# A nanobody against an Anaerococcus SH3 domain-containing protein

The surface this nanobody covers on the SH3 domain-containing protein from Anaerococcus is built from strands and nearby loops, with hydrophobic side chains lying among charged ones. Every structure and binding outcome here comes from computation rather than measurement.

The target sequence is: MTYNPQHIEIKENKKSKYIDEEVQINGLYETIEDAKMYSKADDSTAFDSLDKGSVVTILEEAEKGFVRVDYNGNQAYVKVSLLKGI

The starting nanobody is: QVQLQESGGGLVQAGGSLRLSCAASGRISKVPRMGWYRQAPGKERELVATISYHGYERYADSVRGRFTIARDNAKNTVYLQMNSLNPEDTAVYYCNALAVYDGSYLQENYWGQGTQVTVSS

Predicted starting complex, target first:
């Protein structure tokens, strides 16, 4: 067997500066409203949007209340205040 | 492995009701989304309804107001209450779950075997 189709990520809880809960790195989160997708941790870089109820994986916490996420194999920054852990 | 077990399909008269159920089982840590799709002969599979982990519902326009989706997160079970059925609702109904099994952070879609719903006039 030359391929492992399963990629196992280590979940890690970290205290956030921007919400009253820990951010779980590699954890699953649901958008609580429509949320812009940004190419950088910067309000001027929006390029797309996630509908309310979309599910992402938080890859890392970034500056200015952004987190870097994976959505369907695509990475972007979103506001952590618009995410709720599942 | 994640398995989906569907129930509740069958034959019903137009104007009638059916309730579908689907339970996800296996080595599961979370099920971010559950839903129902349907496929009539000669047509592509189409969305009927989905429900997110926190209960955000989506419906196809053709079923809005007649069908209600619900889930029980403790049982990883999704339900579809289908009221005011008409012959155009005749199809195989497939349970779908976006699930993460134990030891993984990856989200994968799983499908049930399908259950036949037939609405006669």
């Amino acid at each position: 067997m030359t391929y492992n189709p399963q990629h196992i990520e280590i979940k890690e809880n970290k205290k956030s500066k921007y919400i009253d809960e820990e951010v779980q790195i590699n954890g699953l989160y649901e958008t609580i409203e429509d949320a812009k997708m940004y190419s950088k941790a910067d309000d001027s870089t929006a390029f797309d949007s996630l509908d309310k109820g979309s599910v992402v994986t938080i890859l890392e916490e970034a500056e200015k209340g952004f987190v870097r996420v994976d959505y369907n194999g695509n990475q972007a920054y979103v506001k952590v205040s618009l995410l709720k852990g599942i | 492995q994640v398995q989906l077990q569907e129930s509740g399909g069958g034959l019903v008269q137009a104007g009638g009701s059916l309730r579908l159920s689907c339970a996800a089982s296996g080595r599961i840590s979370k099920v971010p989304r559950m839903g129902w799709y349907r496929q009539a002969p000669g047509k592509e599979r189409e969305l009927v309804a989905t429900i997110s982990y926190h209960g955000y519902e989506r419906y196809a326009d053709s079923v809005r107001g007649r069908f209600t989706i619900a889930r029980d997160n403790a049982k990883n079970t999704v339900y579809l209450q289908m009221n005011s059925l008409n012959p155009e609702d005749t199809a195989v109904y497939y349970c779908n779950a976006l699930a993460v099994y134990d030891g993984s952070y990856l989200q994968e879609n799983y499908w049930g075997q399908g259950t036949q719903v037939t609405v006669s006039s």

Numbering runs sequentially along each chain, not by an antibody scheme. At the start, the binder's CDR1 loop lies over target L28, V55 and I86, CDR2 gathers around target E30, and CDR3 reaches target H7, E9, L28 and V55. All edits are in the binder. Each mutant is made from and compared with the reference, the best design so far.

1. What does R33K/S104G/Q107P do to binding? It is predicted to improve it greatly. In CDR1, R33 has no steady partner, whereas K33 hydrogen-bonds to the target's G53 backbone and rests on V55. In CDR3, G104 gives up a glancing touch on target H7, and P107 meets target L28 where glutamine met V55. The pose shifts: binder K30 gains a hydrogen bond to the target's I86 backbone, and binder P32 and L98 reach target L28 and V55 respectively, although binder H54 loses some contacts. Fuller cover of this hydrophobic patch plausibly helps. All three edits enter the reference.

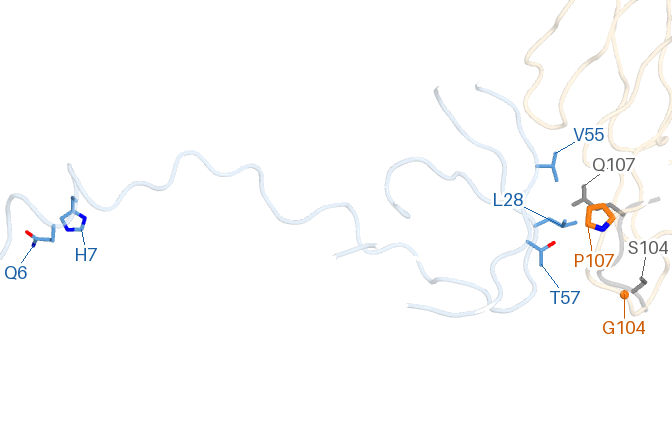
Q107P and S104G near target H7, L28 and V55, with old side chains gray, new ones orange and target residues blue. Dashes in these pictures mark polar contacts in a single prediction; a bond that most other predictions lack is treated as absent in the text.

2. Should we prioritize K30R/K33E/P107V? No, predicted binding falls sharply, and the mutant has no reliable placement. In the reference, K30 touches target L28 and I86, and P107 touches L28. Glutamate at 33 cannot donate lysine's hydrogen bond to the target's G53 backbone, which is one possible cause.

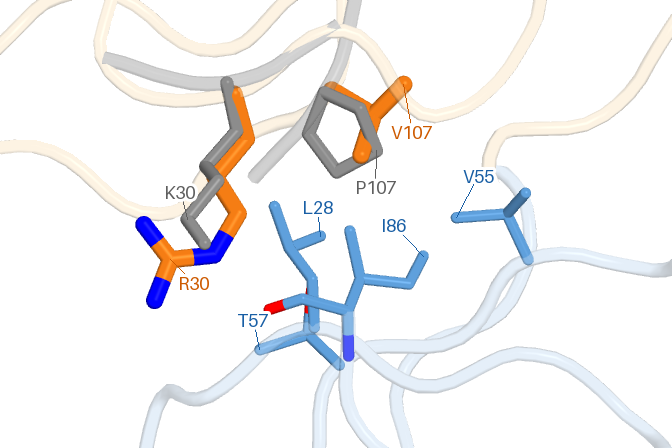
K30R and P107V laid onto the reference pose, near target L28, V55 and I86.

3. Would P32Y/S52P/R58N/P107K hurt binding? Yes, it is predicted to hurt badly, leaving no trustworthy pose. In CDR2, proline lacks the hydroxyl S52 offers target E30, and asparagine cannot keep R58's salt bridge to target D51. Both prolines beside target L28 also give way to much larger residues.

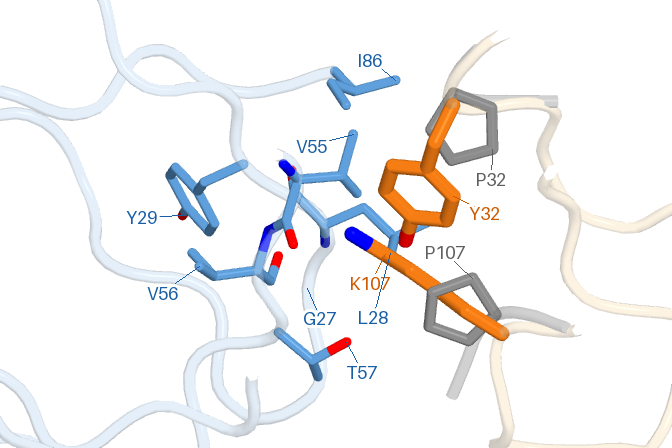
P107K and P32Y laid onto the reference pose, near target L28, V55 and I86.

4. Should we worry about K30M/K33L/Y53V? Yes, binding is expected to worsen greatly, and no convincing complex emerges. Hydrophobic residues might seem to suit target L28, V55 and I86, but both lysines also hydrogen-bond to target backbone, which these replacement side chains cannot do. Valine also offers target I86 less surface than Y53.

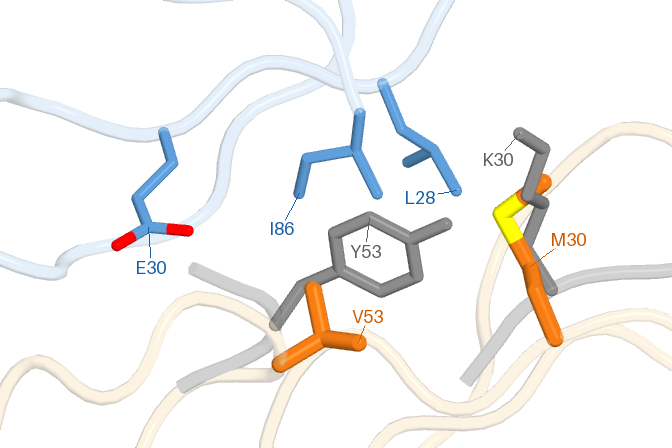
K30M and Y53V beside target L28, E30 and I86.

5. Is P32L/H54I/Y56L/L106M worth keeping? No, predicted binding declines steeply, with no settled pose. The edits disturb P32 on the hydrophobic patch, H54 against target E30 and K84, Y56 on target K52, and L106 on target T57 and D70. Isoleucine may suit H54's charged surroundings poorly.

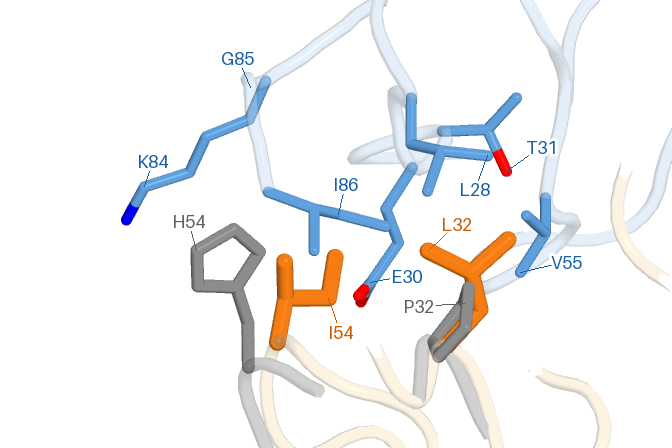
H54I and P32L laid onto the reference pose, near target L28, E30, K84 and I86.

6. How should S52Y/L98V/L106P compare with the reference? It is likely much impaired, and its position is uncertain. Tyrosine may be too bulky where S52 bonds to target E30. Valine shortens L98's reach toward target V55, and proline constrains the CDR3 backbone beside target T57.

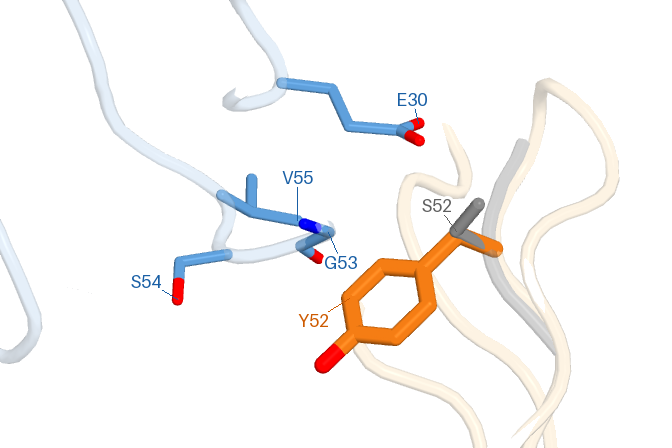
S52Y laid onto the reference pose, near target E30, G53 and V55.

7. What does P32A/R58K/Y105I/L106F do to binding? It is predicted to improve it. F106 keeps leucine's contacts with target T57 and D70 and adds L59, a natural partner for an aromatic ring. K58 preserves the salt bridge to target D51, while I105 retains tyrosine's contact with target N26 and backbone hydrogen bond to T57. A32 keeps target V55 but releases L28 and I86, and binder K30 loses its hydrogen bond. The ring's added reach may explain the gain, though it is not tested alone. All four edits join the reference.

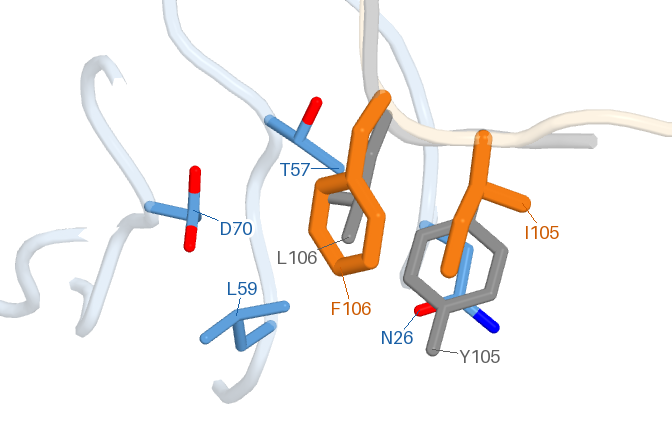
Y105I and L106F against target N26, T57, L59 and D70.

8. Should Y56F/F106I/P107A be a priority? No, predicted binding drops a long way. F56 adds target E30, I32 and G53 to tyrosine's contact with K52. However, I106 has no lasting hold where phenylalanine covered target T57, L59 and D70, and A107 only grazes target L28. The CDR3 losses seem to outweigh the CDR2 gains.

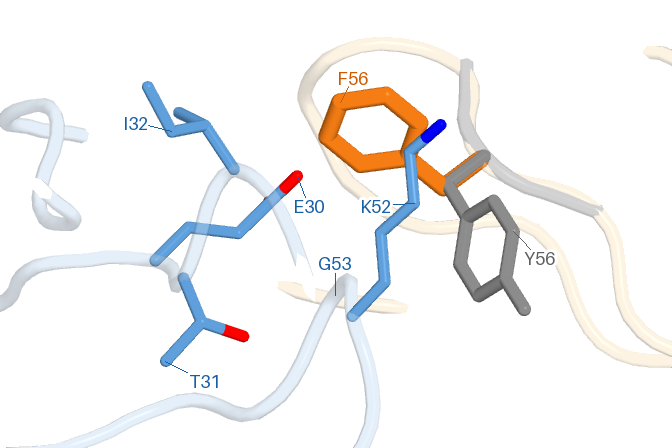
Y56F near target E30, I32, K52 and G53, with the old binder laid onto the new pose.

9. Would K33N/Y53L/F106S/P107Q weaken the grip? Yes, severely, by prediction, and no dependable pose is found. Asparagine may fall short of target G53, and leucine removes Y53's ring from target I86. Serine and glutamine bring polar groups to sites facing the target's hydrophobic L59 and L28.

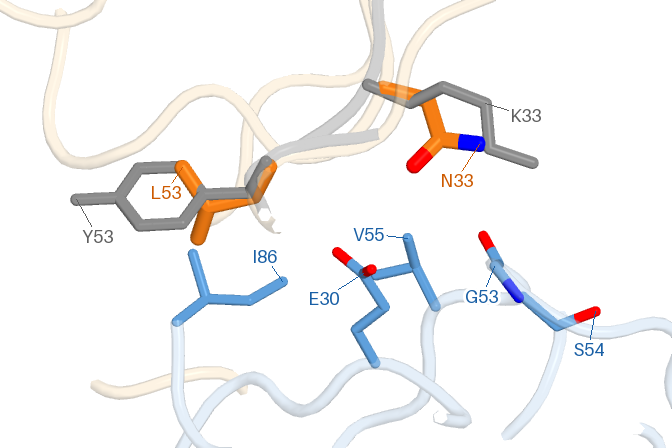
K33N and Y53L laid onto the reference pose, near target G53, V55 and I86.

10. Might Y53M/H54Y/K58Y wreck binding? Yes, a large loss is predicted, with the placement unresolved. Tyrosine at 58 cannot form the salt bridge to target D51. Residues 53 and 54 bond to target E30 through their backbone, which new side chains could preserve in principle, but might displace.

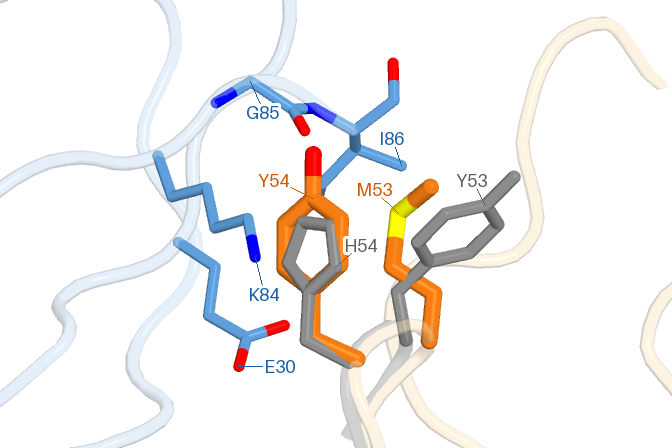
H54Y and Y53M laid onto the reference pose, near target E30, K84 and I86.

11. Would A32T/Y53S/Y56V/F106L be worth adopting? No, computed binding is far poorer, without a credible pose. Three rings vanish, from target I86, K52 and L59, while a branched residue replaces alanine beside target V55. Leucine serves at 106 in mutant 1, so the other edits probably contribute.

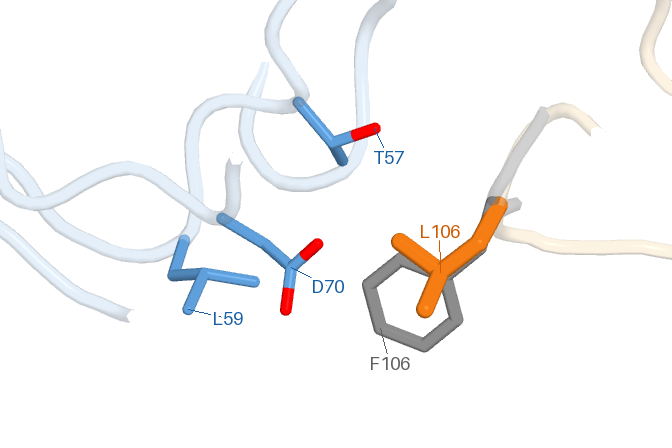
F106L laid onto the reference pose, near target T57, L59 and D70.

12. What should we expect of Y53S/Y56E/K58S/P107L? Binding is likely far below the reference, and the complex is ill-defined. Glutamate at 56 could pair with target K52, but the serines remove a ring from target I86 and a charge from D51. Leucine also frees the backbone that P107 restrains beside target L28.

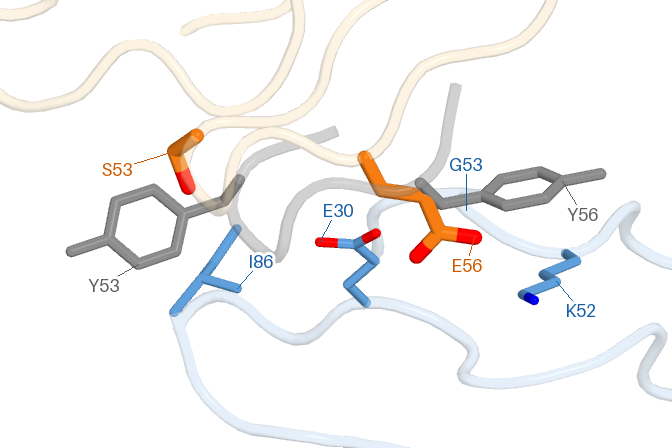
Y56E and Y53S near target E30, K52 and I86.

13. How does Y56D/L98W/P107T affect binding? It is predicted to impair it greatly. D56 stays against target K52 and gains a salt bridge, but the pose moves. Residue 98 leaves target V55 for N72, residue 107 leaves target L28 for V55, and binder K33 loses its bond to target G53. One new charge pair apparently cannot pay for this rearrangement.

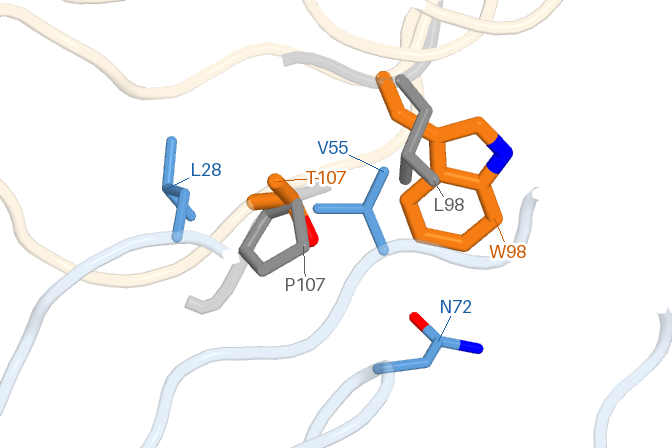
P107T and L98W near target L28, V55 and N72, with the old binder laid onto the new pose.

14. Does S52H/Y56L/I105K/F106Y deserve priority? No, predicted binding falls heavily, and the pose is in doubt. Histidine may crowd S52's place at target E30, and leucine takes the ring off target K52. CDR3 also becomes more polar where it meets target N26, T57 and L59.

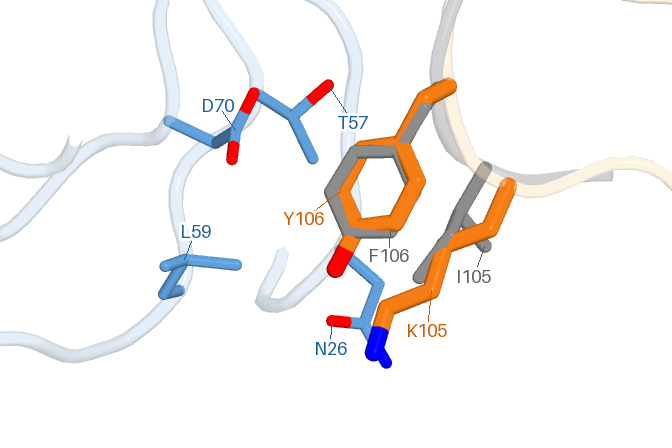
F106Y and I105K laid onto the reference pose, near target N26, T57 and L59.

15. Would A32V/H54F/V100F/I105F harm binding? Yes, it is predicted to do great harm, with no clear docking position. Every edit adds bulk, beside target V55, E30, L28 and N26 respectively. Crowding is conceivable, although position 105 accommodates tyrosine in mutant 1, so size alone is an incomplete explanation.

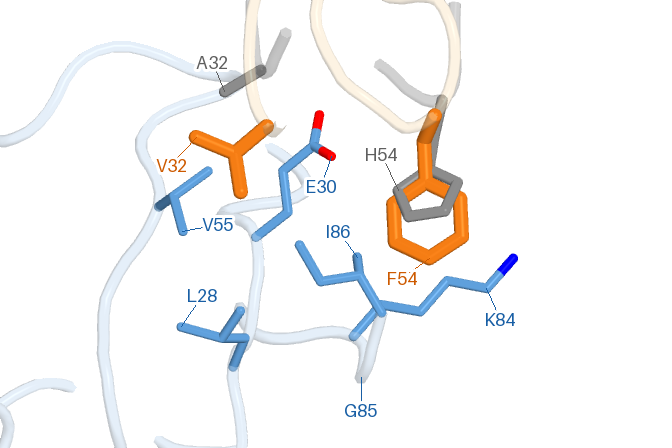
H54F and A32V near target E30, V55 and K84.

16. Is S29F/I105L/F106I/P107Q cause for concern? Yes, binding is expected to be much worse, and no pose stands out. S29 in CDR1 has no steady contact to lose. Likelier causes are the removal of F106's ring from target L59 and of proline from target L28, echoing mutant 8.

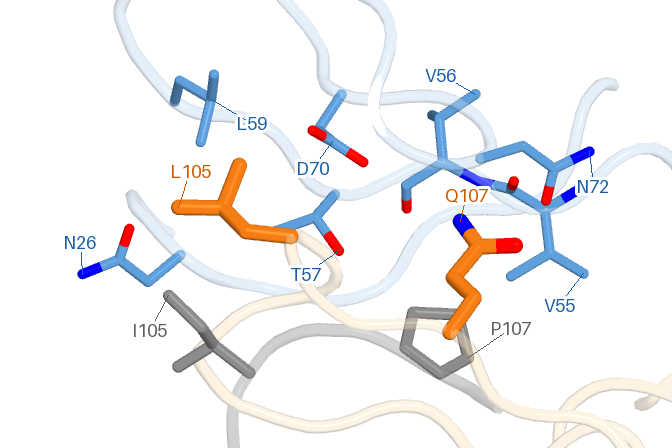
I105L and P107Q laid onto the reference pose, near target N26, V55 and T57.

17. Would we keep A32I/S52P/Y56L? No, modelled binding declines greatly, with no firm placement. Proline again removes the hydroxyl facing target E30, isoleucine may crowd target V55, and leucine offers target K52 less surface than tyrosine does.

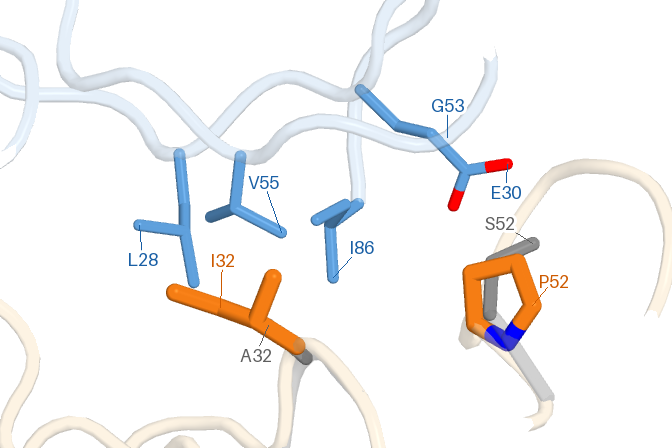
A32I and S52P laid onto the reference pose, near target L28, E30 and V55.

18. Where should Y53W/H54R/F106Y stand against the reference? It is likely far weaker. Yet W53 and Y106 keep their predecessors' contacts, and binder Y56 gains target G53. R54 keeps histidine's contacts and adds a salt bridge to target E30, but brings positive charge close to target K84. That repulsion may count against it; otherwise the contacts do not explain the loss.

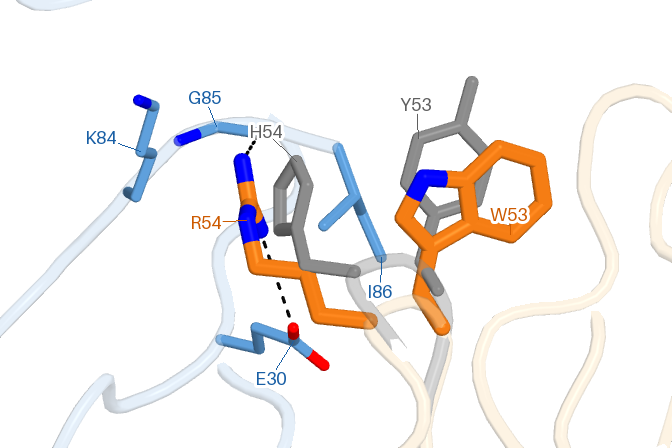
H54R and Y53W beside target E30, K84, G85 and I86.

The best design overall is mutant 7, carrying P32A/R33K/R58K/S104G/Y105I/L106F/Q107P. It is predicted to bind far better than the start, with moderate confidence in the modelled interface.

Its sequence is: QVQLQESGGGLVQAGGSLRLSCAASGRISKVAKMGWYRQAPGKERELVATISYHGYEKYADSVRGRFTIARDNAKNTVYLQMNSLNPEDTAVYYCNALAVYDGGIFPENYWGQGTQVTVSS

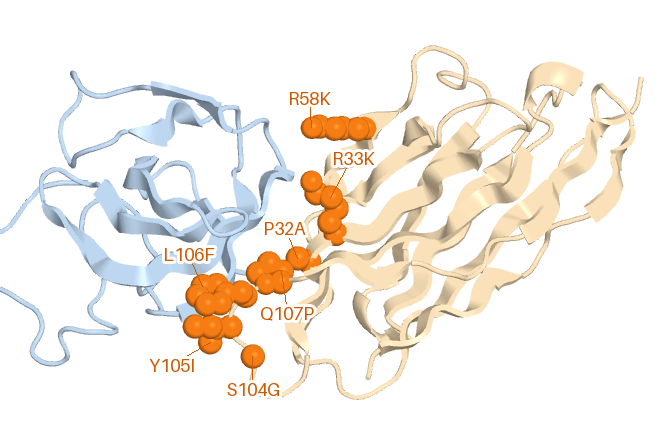
The final complex, with the target pale blue, the binder pale orange and side chains that differ from the start as orange spheres.

So what does this target want? Since edits always come in groups, preferences at single positions remain inferences. The predictions favor covering target L28 and V55 with binder K30, L98, V100, a small residue at 32 and proline at 107, while K33 bonds to the target's G53 backbone. Further along CDR3, they favor a backbone hydrogen bond from 105 to target T57 and phenylalanine at 106, reaching target L59.

In CDR2, they favor a small hydrogen-bonding serine at 52 and the backbone of Y53 and H54 around target E30, tyrosines against target I86 and K52, and a positive residue at 58 for target D51. They argue against enlarging 32 or 52, replacing H54, K33 or P107, stripping away aromatic rings, and chasing a new salt bridge at the expense of the surrounding fit.